# Mutating a minibinder against integration host factor subunit beta

The target is integration host factor subunit beta from a Lentisphaerota bacterium.

Target sequence: MVRPKKTSRPGRRPRAAHATMTRRELAQKIHERLGRLYTANEMLECVQAMIDCMAETMLEGRHIEFRDFGVFEVVERKARLGRNPRKPDELFPIPARRIIKFKIARKLMDQLSPK

Starting binder sequence: DDEDEDAKAVARLAEFLLYMFYQFAPPDDKVDEKELESVASEIVSDAKSGNLEKALKKLIDYLGKYESKAAKHAKKMSKRLLRRIRRRRRRRRQ

All structures and outcomes here are computed predictions, and none has been tested experimentally.

## Along the binder's helices 1 and 4

Step 1 combines A9D and P27D. In the starting binder, A9 in helix 1 rests against target L37, and loop residue P27 against target R62. The mutant is predicted to bind about as avidly as the start, which remains the current lead. Binder D9 keeps the L37 contact and adds a salt bridge to target R36, while D27 only grazes target R62. A gain and a loss may cancel.

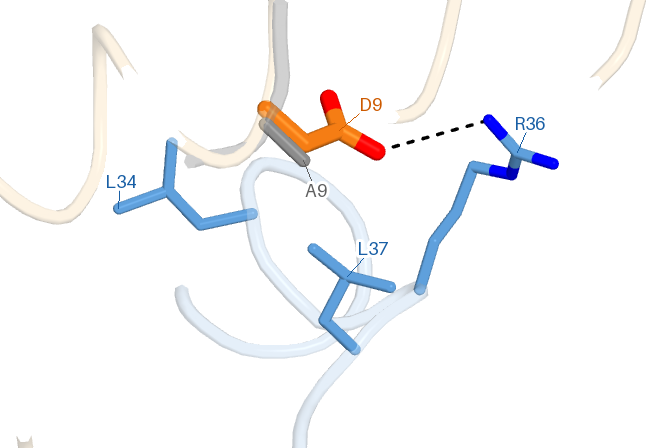
A9D beside target L34, R36 and L37, with the old side chain gray, the new one orange and target residues blue. Each close-up shows one of several predicted models, with close polar atoms joined by dashes; some don't hold up in repeat predictions, and the text doesn't count them.

Step 2 puts M77E and I85E into helix 4. Binder M77 lies against target Y38 and C46, its backbone hydrogen-bonded to Y38, and I85 touches target L37. Adding both mutations is expected to make binding far weaker, and they are dropped. No reliable bound arrangement emerges. Burying carboxylates against largely nonpolar residues is probably costly, though neither mutation is tested alone.

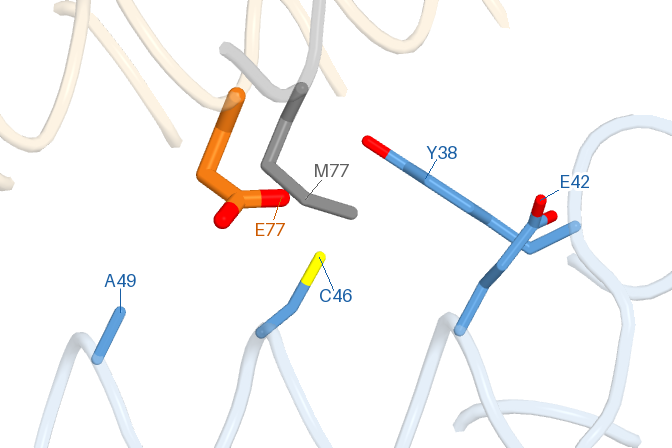
M77E with target Y38, E42, C46 and A49.

Step 3 makes M20F in helix 1, where the methionine touches target M50. M20F seems to enhance predicted affinity, and this design becomes the current lead. The ring reaches target C53 as well as M50, although binder F24 loses contact with target F66. A broad, rigid side chain plausibly covers this hydrophobic patch more fully.

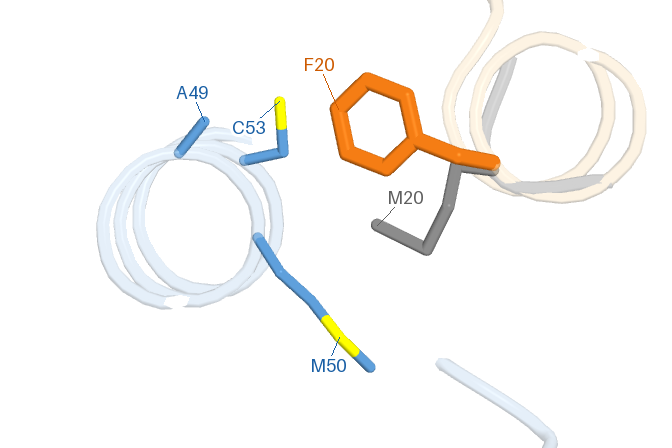
M20F with target A49, M50 and C53.

Step 4 tries D61S in helix 3, at a position with no lasting target contact. The change seems to do nothing for modelled binding and is not kept. Serine finds no steady partner either, as expected outside the interface.

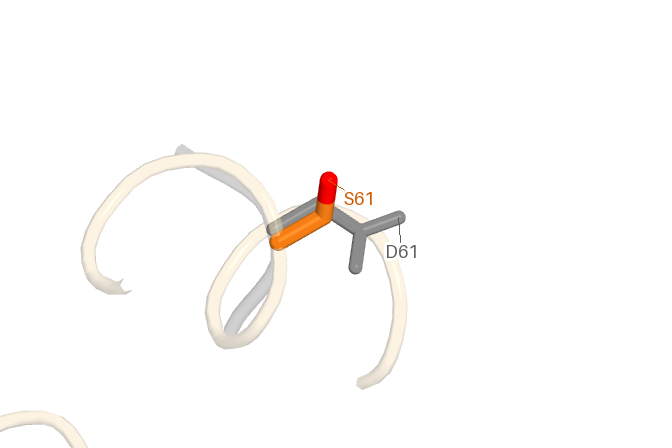
D61S, with no target residue near enough to draw.

## Opposite the target helix around A49

Step 5 pairs K69S and H73Q in helix 4. Binder K69 lies against target E56 and forms a salt bridge with it, while H73 covers target A49. This binder is predicted to bind less avidly than the current lead and is set aside. Glutamine still meets A49, but serine scarcely reaches target C53 and E56. Elsewhere, binder F16 gains target C46 and binder D2 loses its salt bridge to target R36. The missing charge pair with E56 is a likely cause, though the glutamine may contribute.

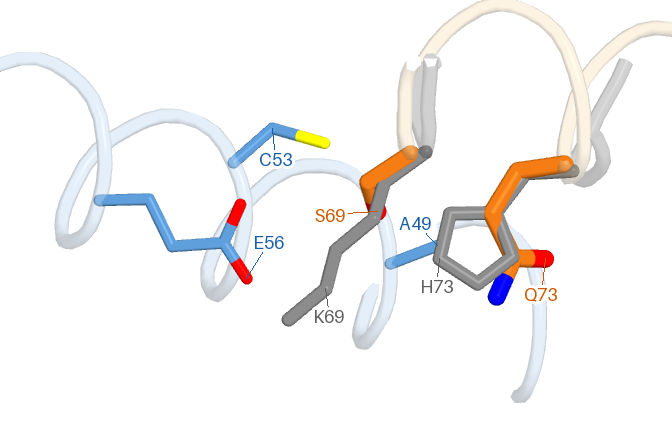
H73Q and K69S with target A49, C53 and E56.

Step 6 makes M77F, replacing the methionine that sits on target Y38 and C46. Adding it should leave computed binding about the same, so M77 stays. Phenylalanine keeps the backbone hydrogen bond to Y38 and lies across target E45, C46 and A49, while binder R80 now leans on Y38. The site appears to accept another bulky nonpolar group by redistributing contacts.

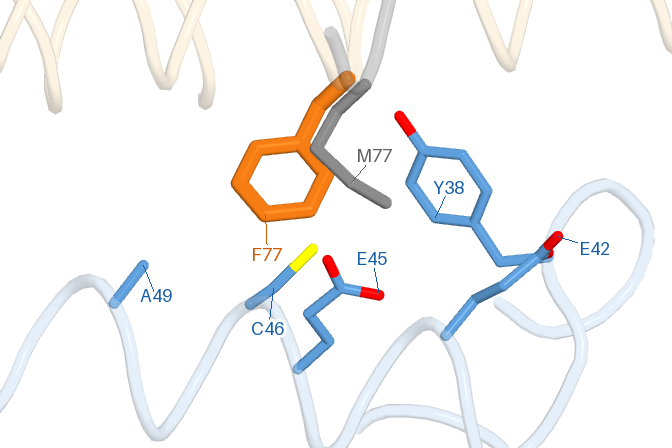
M77F with target Y38, E42, E45, C46 and A49.

## From target L37 to F66

Step 7 combines L13Y and F24I in helix 1. Binder L13 nestles against target L34, L37 and Y38, and binder F24 against target M50, C53, M54 and I64. The pair seems to diminish predicted affinity sharply and is discarded. The binder cannot be placed with confidence. Tyrosine may crowd its site, isoleucine may leave a cavity, or both.

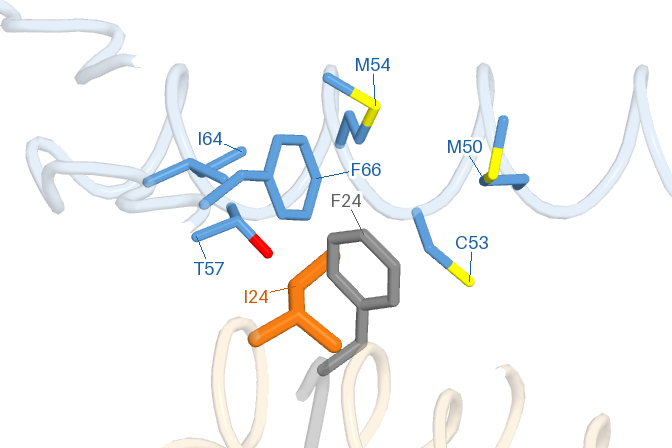
F24I with target M50, C53, M54, T57, I64 and F66.

Step 8 brings D6V and P27K. Binder D6, early in helix 1, only brushes target L37, and P27 rests on target R62. The change seems to hurt modelled binding and is not kept. There is no trustworthy complex to inspect. Lysine might repel R62, and valine both removes a charge and suits helices poorly.

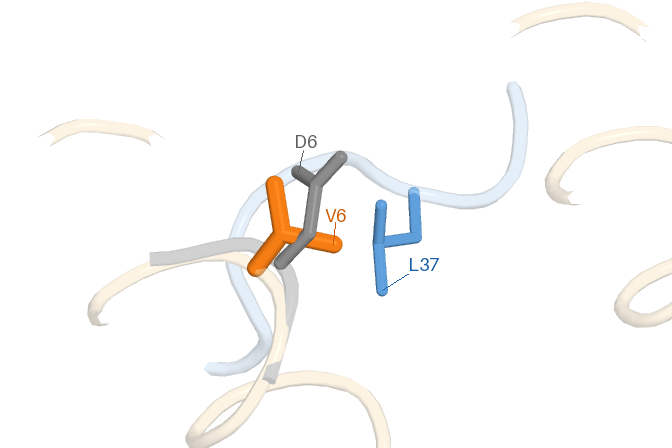
D6V with target L37.

Step 9 tests D6A alone, replacing the same aspartate at the edge of target L37. The binder is expected to bind far less avidly than the current lead, so D6 stays. Again its placement is uncertain, and so faint an original contact does not explain the loss. The negative charge may stabilize the start of the helix or attract nearby target R36.

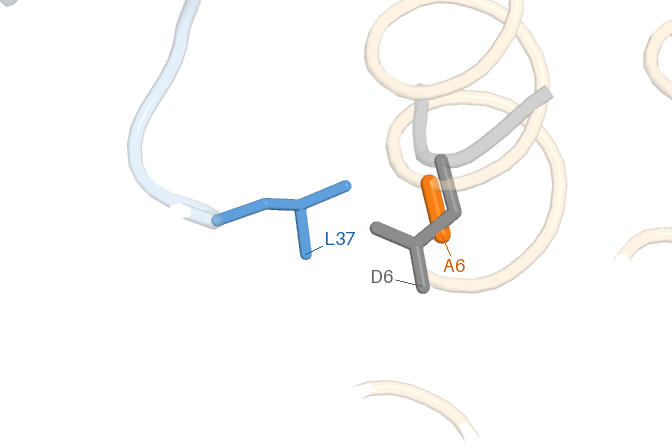
D6A with target L37.

Step 10 joins V10I and F24Y in helix 1. Binder V10 hardly meets target L37, whereas F24 sits among target M50, C53, M54 and I64. Adding the pair is predicted to make binding much weaker, and both are dropped. No dependable binding mode appears. A hydroxyl may be hard to bury in that nonpolar site, but the extra bulk at binder position 10 could also matter.

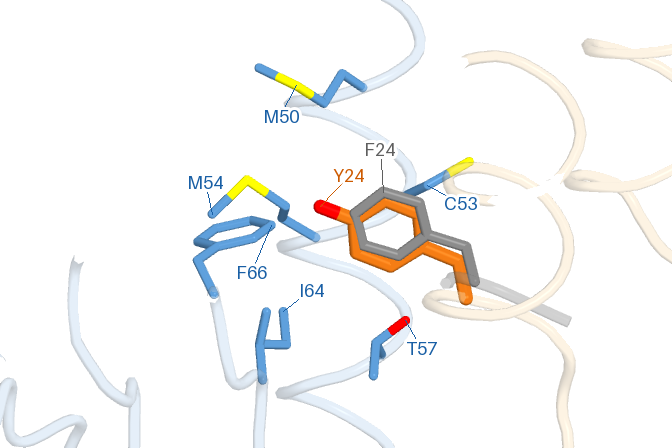
F24Y with target M50, C53, M54, T57, I64 and F66.

Step 11 makes D2L at the tip of helix 1, where the aspartate forms a salt bridge with target R36. D2L seems to leave computed affinity intact and is not adopted. Leucine has no steady target partner, while binder F16 picks up target C46. A salt bridge at an exposed helix end may be worth little.

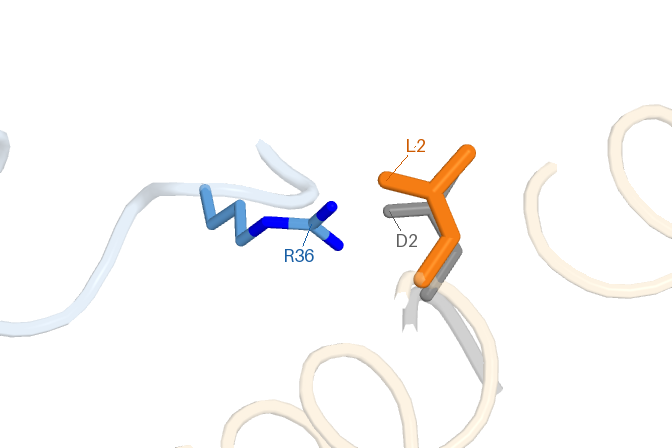
D2L with target R36.

Step 12 combines F16L in helix 1 with D28K in the following loop. Neither old residue touches the target consistently in the current lead. The change seems to help predicted binding greatly, and both mutations carry forward. Binder L16 settles against target L34. Binder H73 gains target E45 and C46, and binder K69 gains target C53 while losing its salt bridge to target E56. The smaller leucine may let the helices seat more closely, but its effect cannot be separated from the charge reversal.

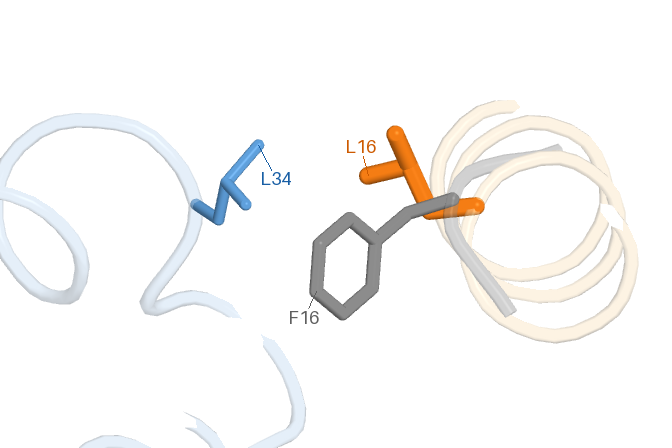
F16L with target L34.

## Around target E56, R36, E45 and E42

Step 13 pairs Y19K in helix 1 with K69R in helix 4. Binder Y19 skims target F66, and K69 now rests on target C53. This binder is predicted to bind more avidly than the current lead and replaces it. Binder K19 makes no lasting target contact, while R69 stretches along target D52, C53 and E56 and restores the salt bridge to E56. Arginine's reach and broad charged group probably suit this acidic patch, although Y19K may share the credit.

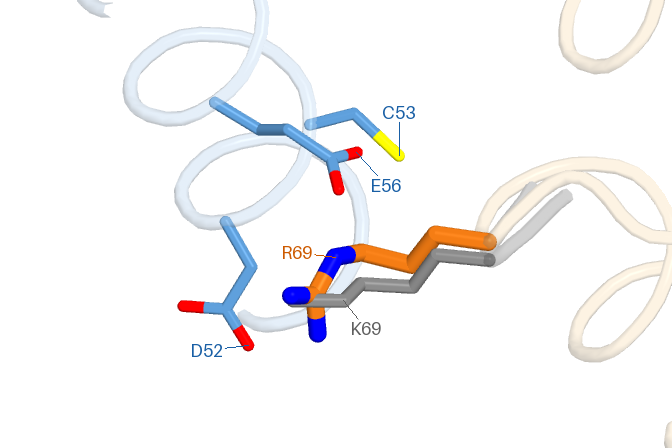
K69R with target D52, C53 and E56.

Step 14 makes E5S in helix 1, where the glutamate lies alongside target R36. Adding E5S should make little difference to modelled binding, so E5 stays. Serine hydrogen-bonds to R36, but binder D2 loses its backbone hydrogen bond to that arginine and binder A9 loses contact with it. Binder R84 gains packing against target L37. These exchanges appear to balance.

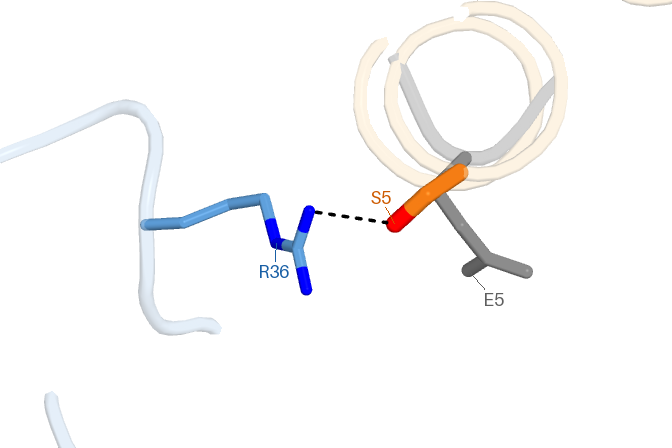
E5S with target R36.

Step 15 tries R80W in helix 4, where the arginine forms salt bridges with target E42 and E45. R80W seems to diminish predicted affinity and is rejected. Tryptophan lies against target Y38, E42 and E45 but offers no charge to pair. Binder E5 and A9 also lose target R36, and binder F20 loses target A49, while binder R84 gains packing against target L37. The new packing apparently does not repay these losses.

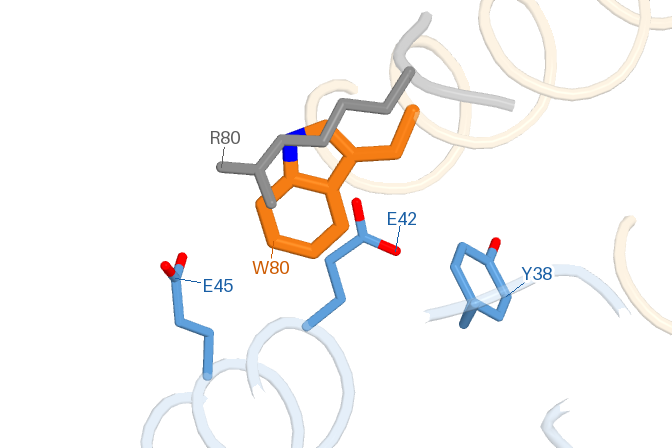
R80W with target Y38, E42 and E45.

Step 16 makes H73F in helix 4, replacing a histidine that covers target E45, C46 and A49. The change seems to do nothing for computed affinity, and H73 stays. Phenylalanine touches the same residues, while binder M77 loses target C46. Ring shape may matter more here than polarity.

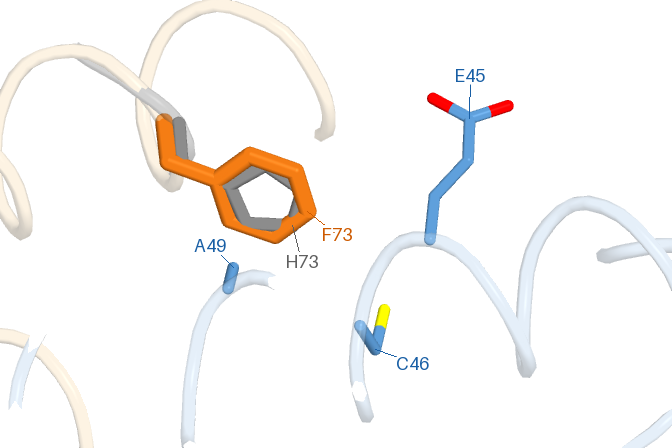
H73F with target E45, C46 and A49.

Step 17 combines D6E with R84L in helix 4. Binder D6 now forms a salt bridge with target R36, while R84 pairs with target E42 and hydrogen-bonds to the backbone of target L37. The mutant is expected to bind about as avidly as the current lead, which is retained. Binder E6 only brushes target L37, and leucine trades the arginine's polar bonds for packing against L37. Binder D2 and E5 let go of target R36, and binder L13 gains target L34. Nonpolar contacts may compensate, and the charge preserved at position 6 may explain the contrast with D6A.

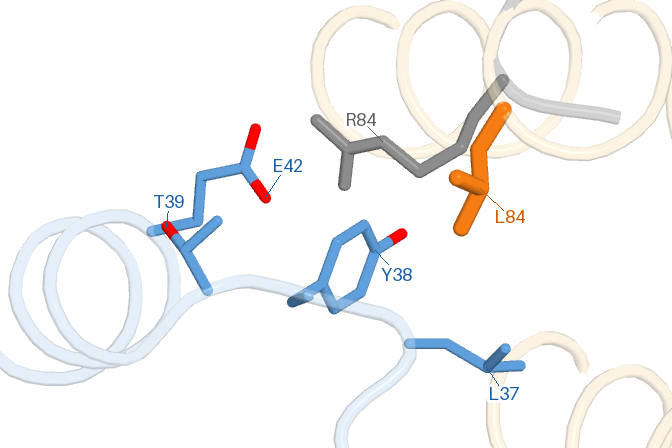
R84L with target L37, Y38, T39 and E42.

## The whole interface

The best design overall carries F16L, Y19K, M20F, D28K and K69R. It is predicted to bind far better than the start, with a confidently modelled interface.

Final binder sequence: DDEDEDAKAVARLAELLLKFFYQFAPPKDKVDEKELESVASEIVSDAKSGNLEKALKKLIDYLGKYESRAAKHAKKMSKRLLRRIRRRRRRRRQ

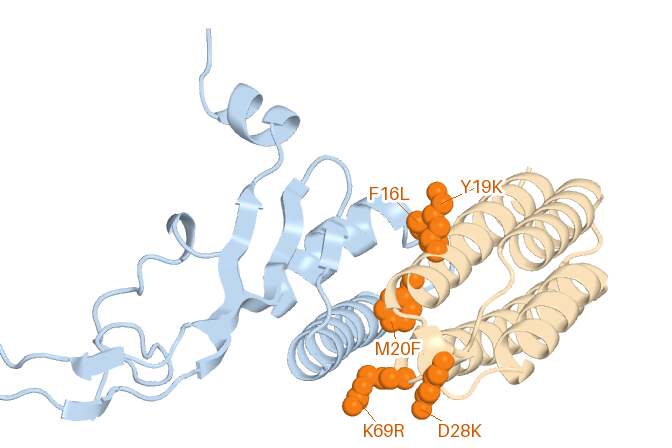
The final complex, with the target pale blue, the binder pale orange and side chains that differ from the start as orange spheres.

The predictions favor a hydrophobic core on binder helices 1 and 4. Phenylalanines at binder positions 20 and 24 cover the target surface around M50, C53, M54, I64 and F66. Binder leucines 13, 16 and 81, with I85, cover target L34, L37 and Y38. Binder position 77 takes methionine or phenylalanine, and position 73 histidine or phenylalanine.

Around that core, they favor complementary charges: arginine at binder position 69 for target E56, arginine at 80 for target E42 and E45, and an acidic residue at 6 near target R36. Binder positions 2, 5 and 84 look more tolerant.

The clearest things to avoid in the binder are alanine at 6 and tryptophan at 80. On the weaker evidence of paired mutations, the predictions also disfavor acids at 77 and 85, serine at 69, tyrosine at 13, and isoleucine or tyrosine at 24.